Client: The target is a MIP18 family-like domain-containing protein from Thermogemmatispora: MMTSTERLMQALAEVQDPELSISIVDMGLVQRLQEQEGQVTVELTLTSTGCPCADWIREDIEQRLLAEPGVREVKVVFSWERPWTPQRLTLRGRHALRQLGYALES

The starting binder is a nanobody, numbered sequentially along its chain: QVQLAESGGGLVQPGGSLRLSCSASGGSGPINYMGWYRQAPGKQRELVASIITGSRVRTNYADSVKGRFTISRDNVEKRVYLEMNNLKPEDTAVYYCNAHSLINNYWGQGTQVTVSS

This is the structural model for those sequences.
């Protein structure tokens, strides 16, 4: 039986980066997921500080998590302390980006 | 590297219309986000309209242009248009094409739109 946090992480994995159509989990954007009494906090680091899709990603996360049983409120926080790098990609995310034609390593 | 080229700016009377075009070239991978920003003298650059064509087409407009401006993208990809109708003097600005791809944010050199009698 999956814990509440494990279930919510699986739900987050269904949310796609709207630009790339790759899971935000596979893109390495999710830094923290916390749940307490129906309040869910998701901390994200986007691929760049100038990413214009932040509002759409927040909305998609909110919509997806609010559909989960027991979730009453969702807070999405963006962090810039540690910039995103390709090392944050999962193996699946890296393969998906390469299939789209991105050069991630020499 | 991605290069952006804008066209279609000019001088127009209030109430008139203009169509801006921007083409993107170069770079690797798809460019699914494109948009238009503008900057008037003495003001900060602001979003006018944006479009993303990933799994779904999504658009966003500044409140000041809703109902008057339409952003679109042709089926050949990497070219975006801004149809500007019912232009007002306050729309006077340099309009910049914008594209985003993974970690890179690209800007054109800008095209001047002047709305004046």
């Amino acid at each position: 039986m999956m814990t509440s946090t494990e279930r919510l992480m699986q739900a987050l994995a269904e949310v796609q980066d709207p630009e790339l159509s790759i899971s935000i989990v596979d893109m390495g954007l999710v830094q923290r997921l916390q749940e307490q009494e129906g309040q869910v906090t998701v901390e994200l680091t986007l691929t760049s500080t100038g990413c214009p899709c932040a509002d759409w990603i927040r909305e998609d996360i909110e919509q997806r998590l609010l559909a989960e049983p027991g979730v009453r409120e969702v807070k999405v926080v963006f962090s810039w302390e540690r910039p995103w790098t390709p090392q944050r990609l999962t193996l699946r995310g890296r393969h998906a980006l390469r299939q789209l034609g991105y050069a991630l390593e020499s | 590297q991605v290069q952006l080229a804008e066209s279609g700016g000019g001088l127009v009377q209030p109430g008139g219309s203009l169509r801006l075009s921007c083409s993107a070239s170069g770079g690797s991978g798809p460019i699914n986000y494109m948009g238009w920003y503008r900057q008037a003298p003495g003001k900060q650059r602001e979003l006018v309209a944006s479009i993303i064509t990933g799994s779904r087409v999504r658009t966003n407009y500044a409140d000041s242009v809703k109902g008057r401006f339409t952003i679109s993208r042709d089926n050949v990809e990497k070219r975006v248009y801004l149809e500007m109708n019912n232009l007002k003097p306050e729309d006077t600005a340099v309009y910049y094409c914008n594209a985003h791809s993974l970690i890179n944010n690209y800007w054109g050199q800008g095209t001047q739109v002047t709305v004046s009698s």

Consultant: All structures and substitution effects here are inferred by computation, not measured.

Client: The binder's Gly29, in CDR1, grazes target Leu100, Gly101 and Tyr102. Is Gly29 to Ser predicted to be harmful or helpful?

Consultant: Neither; roughly neutral. Serine rests against target Tyr102, but that small contact apparently adds little. The starting design remains the parent sequence.

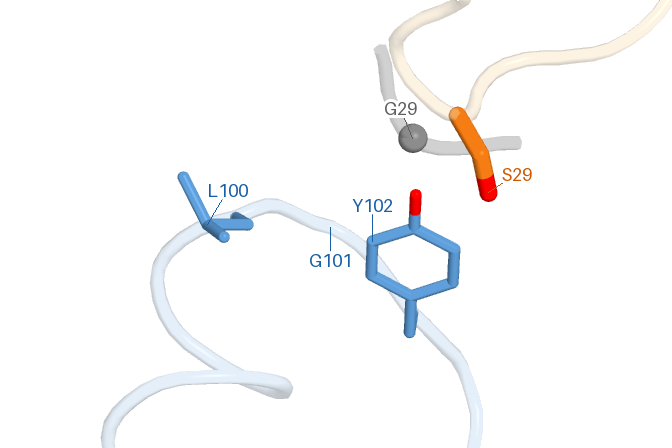
Gly29 to Ser beside target Leu100, Gly101 and Tyr102, with the old side chain gray, the new one orange and target residues blue. In every panel, a dashed line is a polar contact in that particular model; some don't hold up in repeat predictions, and the text doesn't count them.

Client: In CDR3, Leu102 lies against target Leu97 and Tyr102, and its backbone hydrogen-bonds to target Thr47. Evaluate Leu102 to Phe: better binder, worse or equivalent?

Consultant: A better predicted binder, and the new parent sequence. Phenylalanine keeps those contacts, reaches target Met27, Trp84 and Leu104, and adds a backbone hydrogen bond to target Glu19. The ring probably fills this hydrophobic pocket more completely.

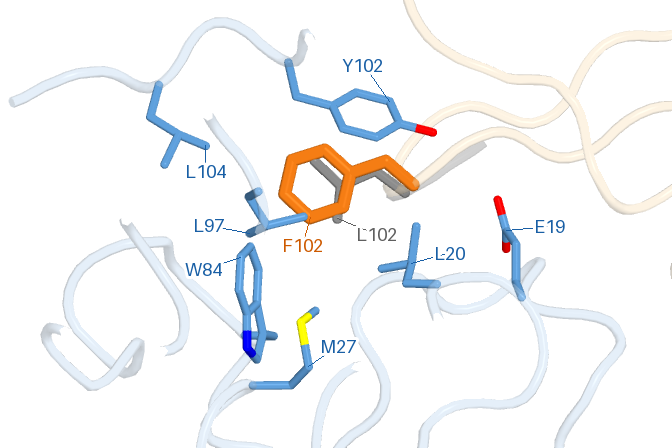
Leu102 to Phe among target Met27, Trp84, Leu97, Tyr102 and Leu104.

Client: The next candidate combines Ser28 to Thr with Phe102 to Leu. Ser28 skims target Gly101 and Tyr102, while Phe102 occupies the pocket. What is the predicted consequence for engagement?

Consultant: Probably much weaker engagement, with no reliable binding pose. Losing the ring likely contributes, but the starting design docked with leucine, so threonine may matter too.

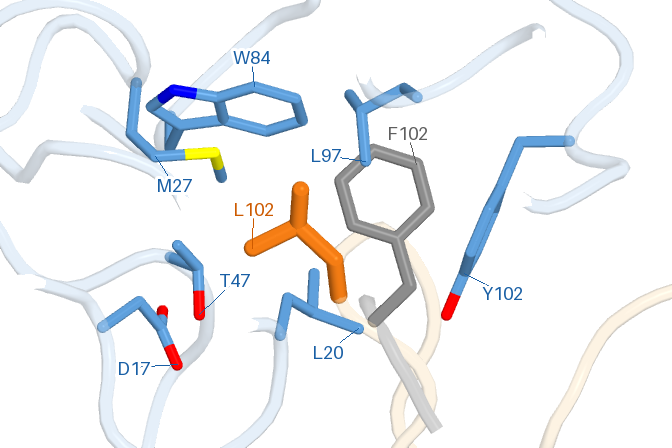
Phe102 to Leu near target Met27, Trp84, Leu97 and Tyr102.

Client: Quick check on Tyr33 to Ile with Phe102 to Met, changing CDR1's contact with target Pro52 and Trp56 along with the pocket residue: gain, loss or wash?

Consultant: A large predicted loss, and the docking becomes uncertain. Two aromatic contact surfaces disappear together, so either could be responsible.

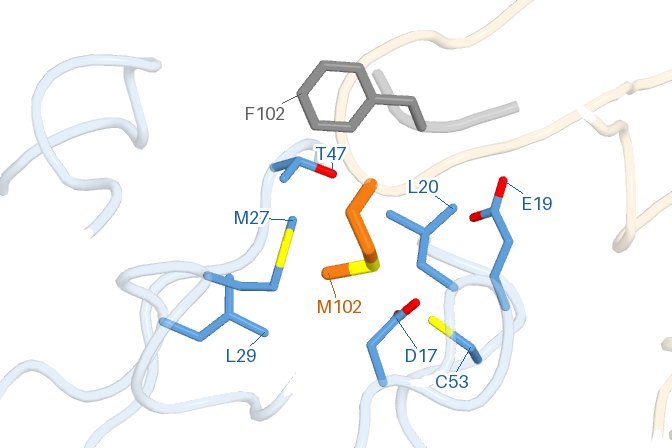
Phe102 to Met near target Glu19, Leu20, Met27 and Thr47.

Client: Asn105, in CDR3, only brushes target Gly50. Does predicted binding survive Asn105 to Asp intact?

Consultant: Yes, about unchanged. Aspartate makes no consistent contact, and binder His100 loses its hydrogen bond to target Glu19 and its contact with Cys51. Why that costs so little is unclear. The parent sequence stays.

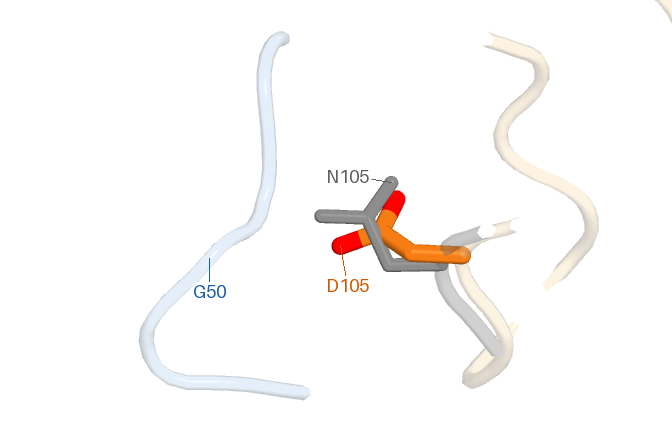
Asn105 to Asp beside target Gly50.

Client: Gly54, in CDR2, sits at the fringe of target Pro18, Glu19 and Ser21. Is Gly54 to Asp expected to harm or help?

Consultant: It is predicted to help, and joins the parent sequence. Aspartate leans on target Pro18, binder Asn32 hydrogen-bonds to that proline's backbone, and Phe102 adds packing against target Leu20 and Thr47. Binder Pro30 loses hold of target Tyr102. The benefit may come from a small reseating of the loops.

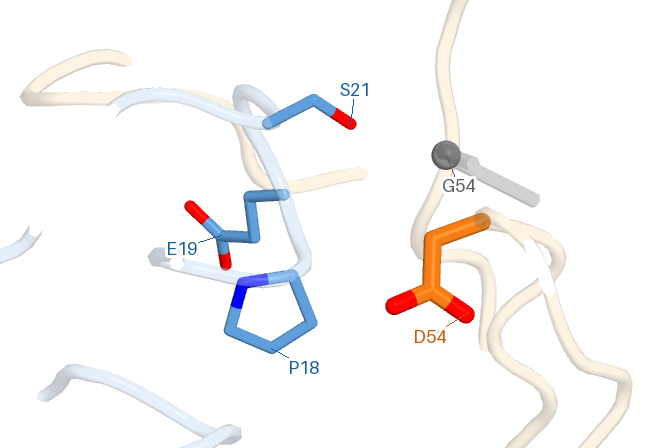
Gly54 to Asp beside target Pro18, Glu19 and Ser21.

Client: Ile52, also in CDR2, nestles against target Pro18, Glu19 and Trp56. Does Ile52 to Phe make a better, worse or equivalent binder?

Consultant: A far worse one in the prediction, with no dependable pose. The space between the target's loop and its helix probably cannot take a rigid ring.

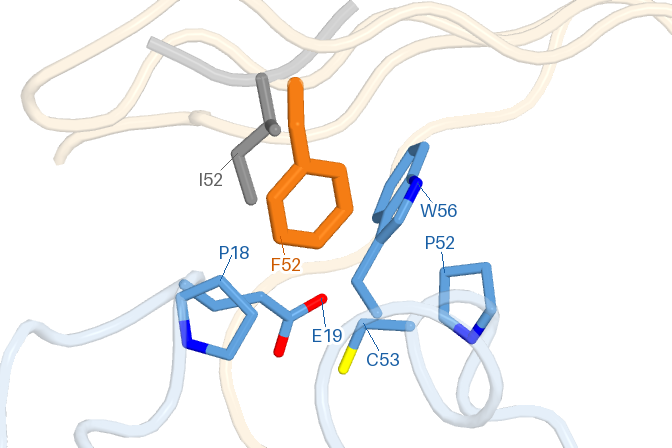
Ile52 to Phe among target Pro18, Glu19, Cys53 and Trp56.

Client: Now Ser28 to Leu, Tyr33 to Trp, Ile52 to Ala and Ser101 to Tyr. Ser28 grazes target Leu100 and Gly101, Tyr33 and Ile52 share target Trp56, and Ser101 hydrogen-bonds to target Tyr102. What is expected for engagement?

Consultant: Probably far weaker engagement; no convincing complex forms. Enlarging one residue and shrinking another may spoil the fit around target Trp56, though none of the four is isolated.

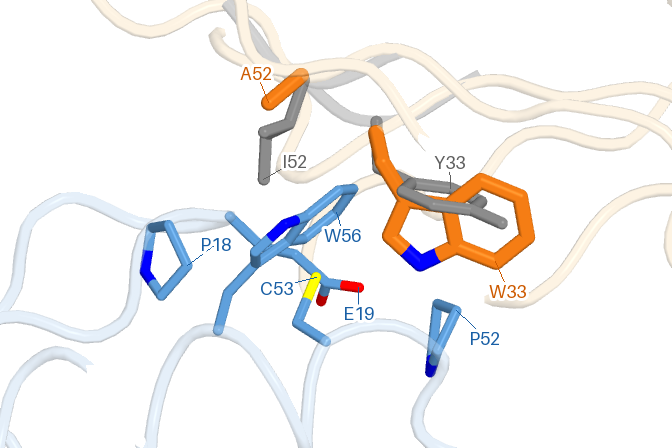
Tyr33 to Trp and Ile52 to Ala near target Pro18, Pro52 and Trp56, with the variant laid onto the earlier design's pose.

Client: Take Phe102 to Met alone. The ring currently touches target Leu20, Met27, Thr47, Trp84, Leu97, Tyr102 and Leu104. Gain, loss or wash?

Consultant: A large computed loss, again without a trustworthy pose. Being hydrophobic is evidently insufficient here: flexible methionine probably cannot replace a broad, flat ring.

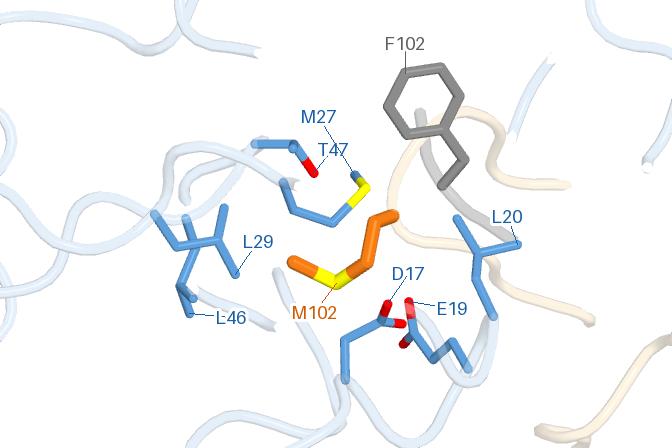
Phe102 to Met near target Glu19, Leu20, Met27 and Thr47.

Client: Ile52 contacts target Pro18, Glu19 and Trp56, while CDR3's Ile103 hardly reaches target Thr47. Does binding survive Ile52 to Met with Ile103 to Asn?

Consultant: No, it is predicted to weaken. Methionine trades target Glu19 for Cys53, and asparagine only skims target Thr47 and Ser48. Binder Gly29 gains a backbone hydrogen bond to target Leu100, but either a poorer fit at 52 or added polarity at 103 may outweigh it.

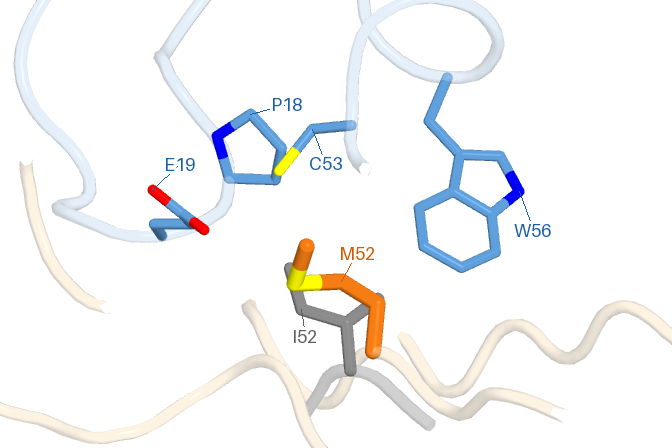
Ile52 to Met among target Pro18, Glu19, Cys53 and Trp56.

Client: This candidate has Arg56 to Met, Thr59 to Asn, Phe102 to Leu and Ile103 to Ala. Binder Arg56 forms a salt bridge with target Asp60, Phe102 fills the pocket, and Thr59 and Ile103 graze target Trp56 and Thr47 respectively. Harmful or helpful?

Consultant: Very harmful, as modelled. The salt bridge goes, and leucine packs against only target Trp84 and Tyr102. Asparagine stays marginal, alanine meets target Thr47, and binder Asp54 leaves target Pro18. The underfilled pocket is a likely cause, though not separable from the rest.

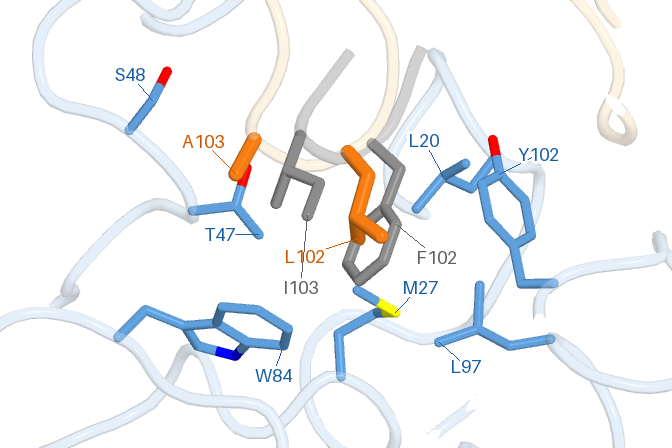
Phe102 to Leu and Ile103 to Ala near target Thr47, Trp84, Leu97 and Tyr102.

Client: Evaluate Gly29 to Ser, Ser50 to Glu, Asp54 to Gly and Ser101 to Leu. Gly29 has no consistent contact, Ser50 brushes target Trp56, Asp54 rests on target Pro18, and Ser101 hydrogen-bonds to target Tyr102. Better, worse or equivalent?

Consultant: A better predicted binder, so all four enter the parent sequence. Ser29 hydrogen-bonds to the backbone of target Leu100 and lies against Tyr102. Glu50 packs against target Trp56, and Asn105 bonds to target Gly50's backbone. Gly54 and Leu101 make only glancing contact, and some contacts with target Pro18, Glu19 and Leu20 lapse. The added contacts may outweigh those losses, but serine at 29 was neutral alone, and no single substitution earns the credit.

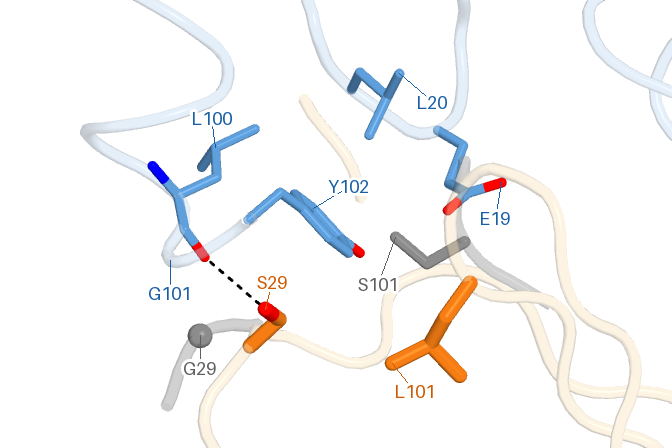
Ser101 to Leu and Gly29 to Ser near target Glu19, Leu100 and Tyr102.

Client: CDR1's Pro30 sits against target Leu100. What does Pro30 to Ser do to predicted engagement?

Consultant: It probably weakens it. Serine loses that contact and merely grazes target Tyr102. Proline likely supplies both a nonpolar surface and a stiffer loop.

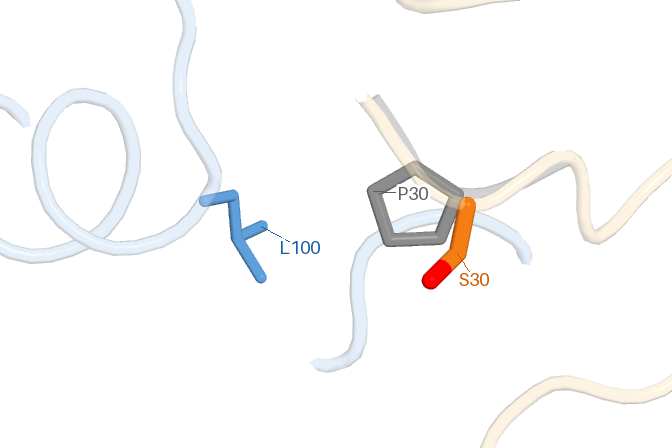
Pro30 to Ser beside target Leu100.

Client: Next are Ile52 to Val, against target Pro18, Glu19 and Trp56, and Arg56 to Trp, at the salt bridge with target Asp60. Gain, loss or wash?

Consultant: A predicted gain, and both are carried forward. Valine keeps all three contacts, while the new tryptophan finds no steady partner. Binder Ser55 gains hydrogen bonds to target Gln16 and Ser21. Perhaps CDR2 settles more favorably, though either substitution could be the cause. That salt bridge appears dispensable here.

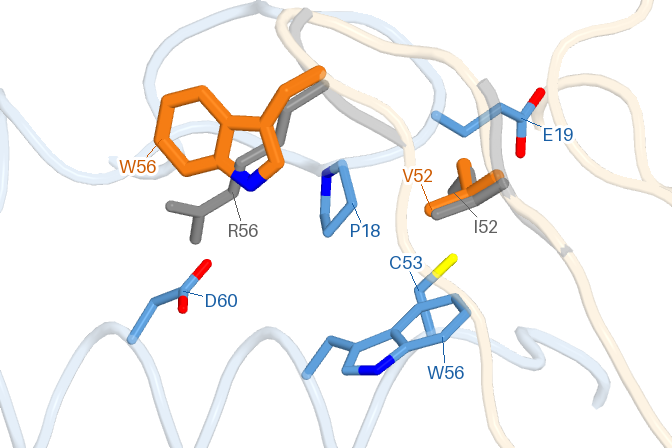
Ile52 to Val and Arg56 to Trp near target Pro18, Glu19, Trp56 and Asp60.

Client: Ser28 just reaches target Gly101. Does predicted binding come through Ser28 to Asn intact?

Consultant: Yes, essentially unchanged. Asparagine only skims target Leu100 and Gly101, as suits a position at the rim. The parent sequence keeps serine.

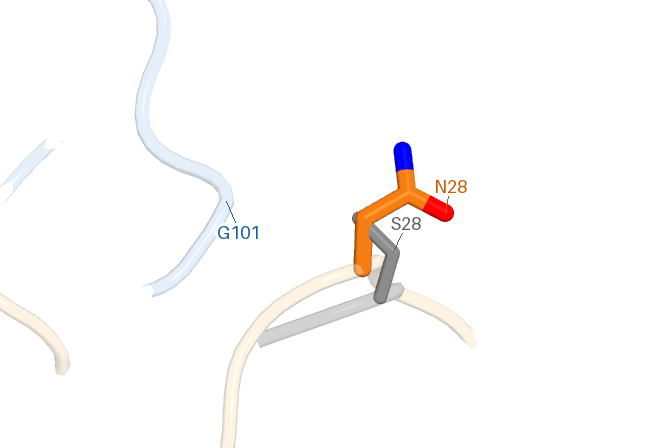
Ser28 to Asn beside target Gly101.

Client: Consider Ser29 to Asp, Glu50 to Asp, Gly54 to Asn and Asn105 to Thr. Ser29 and Asn105 bond to the target backbone at Leu100 and Gly50, Glu50 touches target Trp56, and Gly54 grazes target Pro18 and Ser21. Harmful or helpful?

Consultant: Strongly harmful in the prediction. Asn54 gains hydrogen bonds to target Pro18 and Ser21, while Asp50 and Thr105 retain their positions' contacts. But Asp29 loses its hydrogen bond, and binder Tyr33, Val52 and Ser55 lose target Trp56, Glu19 and Gln16 respectively. The new bonds may come at the expense of the surrounding fit.

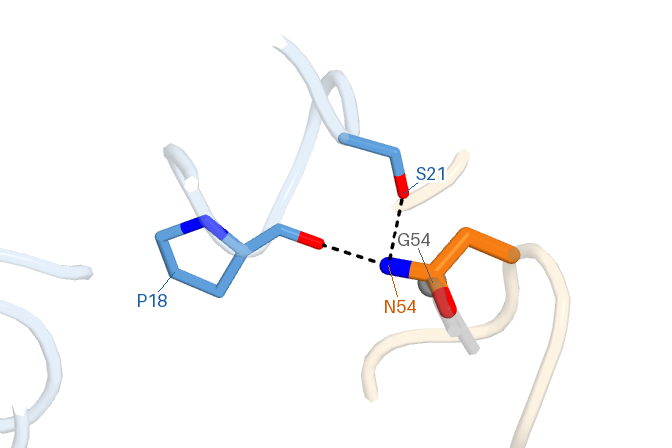
Gly54 to Asn beside target Pro18 and Ser21.

Client: Evaluate Ser29 to Asn, Pro30 to Leu, Ser55 to Gly and Phe102 to Leu. The first two hold target Leu100, Ser55 bonds to target Gln16 and Ser21, and Phe102 occupies the pocket. Better, worse or equivalent?

Consultant: A much worse predicted binder. Asn29 and Leu30 make little contact, Gly55 loses target Gln16, and Leu102 loses target Trp84, Leu97 and Leu104. Binder Gly54 gains backbone hydrogen bonds and Ile103 reaches target Trp84, but that probably cannot offset several loosened anchors.

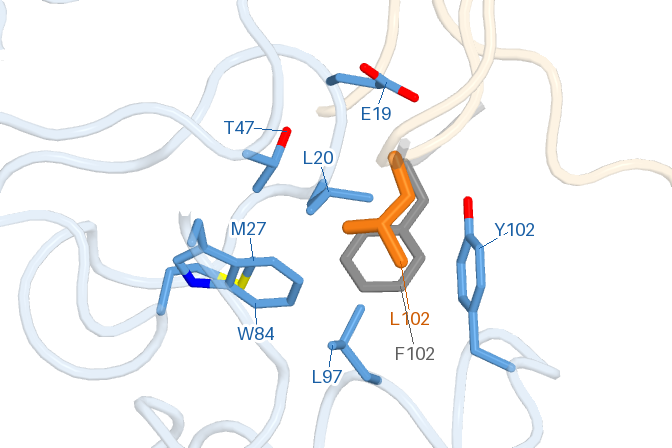
Phe102 to Leu among target Thr47, Trp84, Leu97 and Tyr102.

Client: What about Tyr33 to Val, Glu50 to Tyr, Arg58 to Tyr and Asn105 to Ser? The first three surround target Trp56, Arg58 also pairs with target Asp60, and Asn105 bonds to target Gly50. What is expected for engagement?

Consultant: Probably far weaker engagement, with no credible pose. Rebuilding so much around target Trp56 while removing a salt bridge is a plausible cause, but individual effects are unknown.

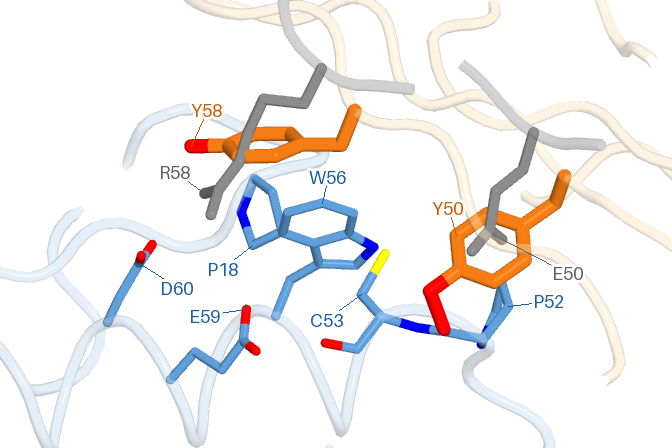
Arg58 to Tyr and Glu50 to Tyr near target Pro52, Trp56 and Asp60.

Client: Thr59 brushes target Trp56, and Leu101 brushes target Glu19 and Tyr102. Are Thr59 to Met and Leu101 to Thr together a gain, loss or wash?

Consultant: A large predicted loss, leaving the docking unresolved. Such slight contacts do not explain it; altered loop shape is one possibility.

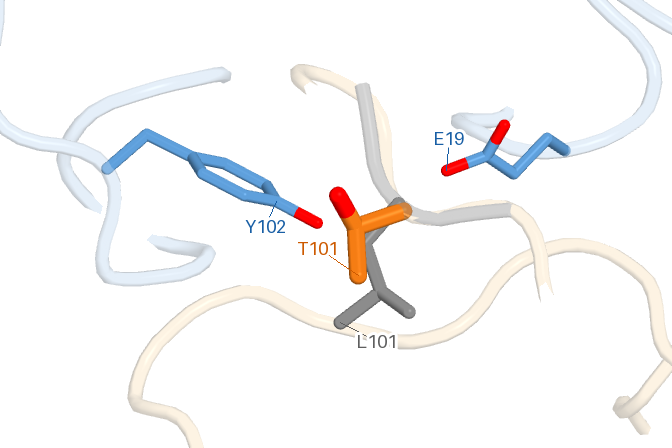
Leu101 to Thr near target Glu19 and Tyr102, with the variant laid onto the earlier design's pose.

Client: Which design is best overall?

Consultant: The one carrying Gly29 to Ser, Ser50 to Glu, Ile52 to Val, Arg56 to Trp, Ser101 to Leu and Leu102 to Phe. It has a confidently modelled interface and is predicted to bind far better than the start: QVQLAESGGGLVQPGGSLRLSCSASGGSSPINYMGWYRQAPGKQRELVAEIVTGSWVRTNYADSVKGRFTISRDNVEKRVYLEMNNLKPEDTAVYYCNAHLFINNYWGQGTQVTVSS

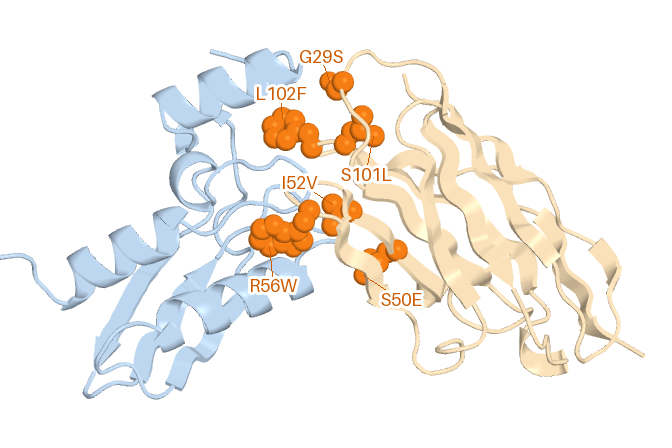
The final complex, with the target pale blue, the binder pale orange and side chains that differ from the start as orange spheres.

Client: What does this target want from a binder?

Consultant: The predictions favor phenylalanine at binder 102, in the pocket formed by target Trp84, Leu97, Tyr102 and Leu104. Around target Trp56, they favor a compact branched residue at binder 52, alongside Tyr33, Glu50 and Arg58, which also pairs with target Asp60. Those three changed only in combinations, so their individual importance is less certain.

At target Leu100, the favored design uses Pro30 for packing and Ser29 for a hydrogen bond. Polar binder residues complete the interface: Asn32 and His100 bond to target Glu19, Ser55 to target Gln16 and Ser21, and Asn105 to target Gly50. Binder positions 28 and 105 each tolerate a small polar swap.

The predictions argue against leucine or methionine at 102, phenylalanine at 52, serine at 30, and adding hydrogen bonds at the cost of established packing.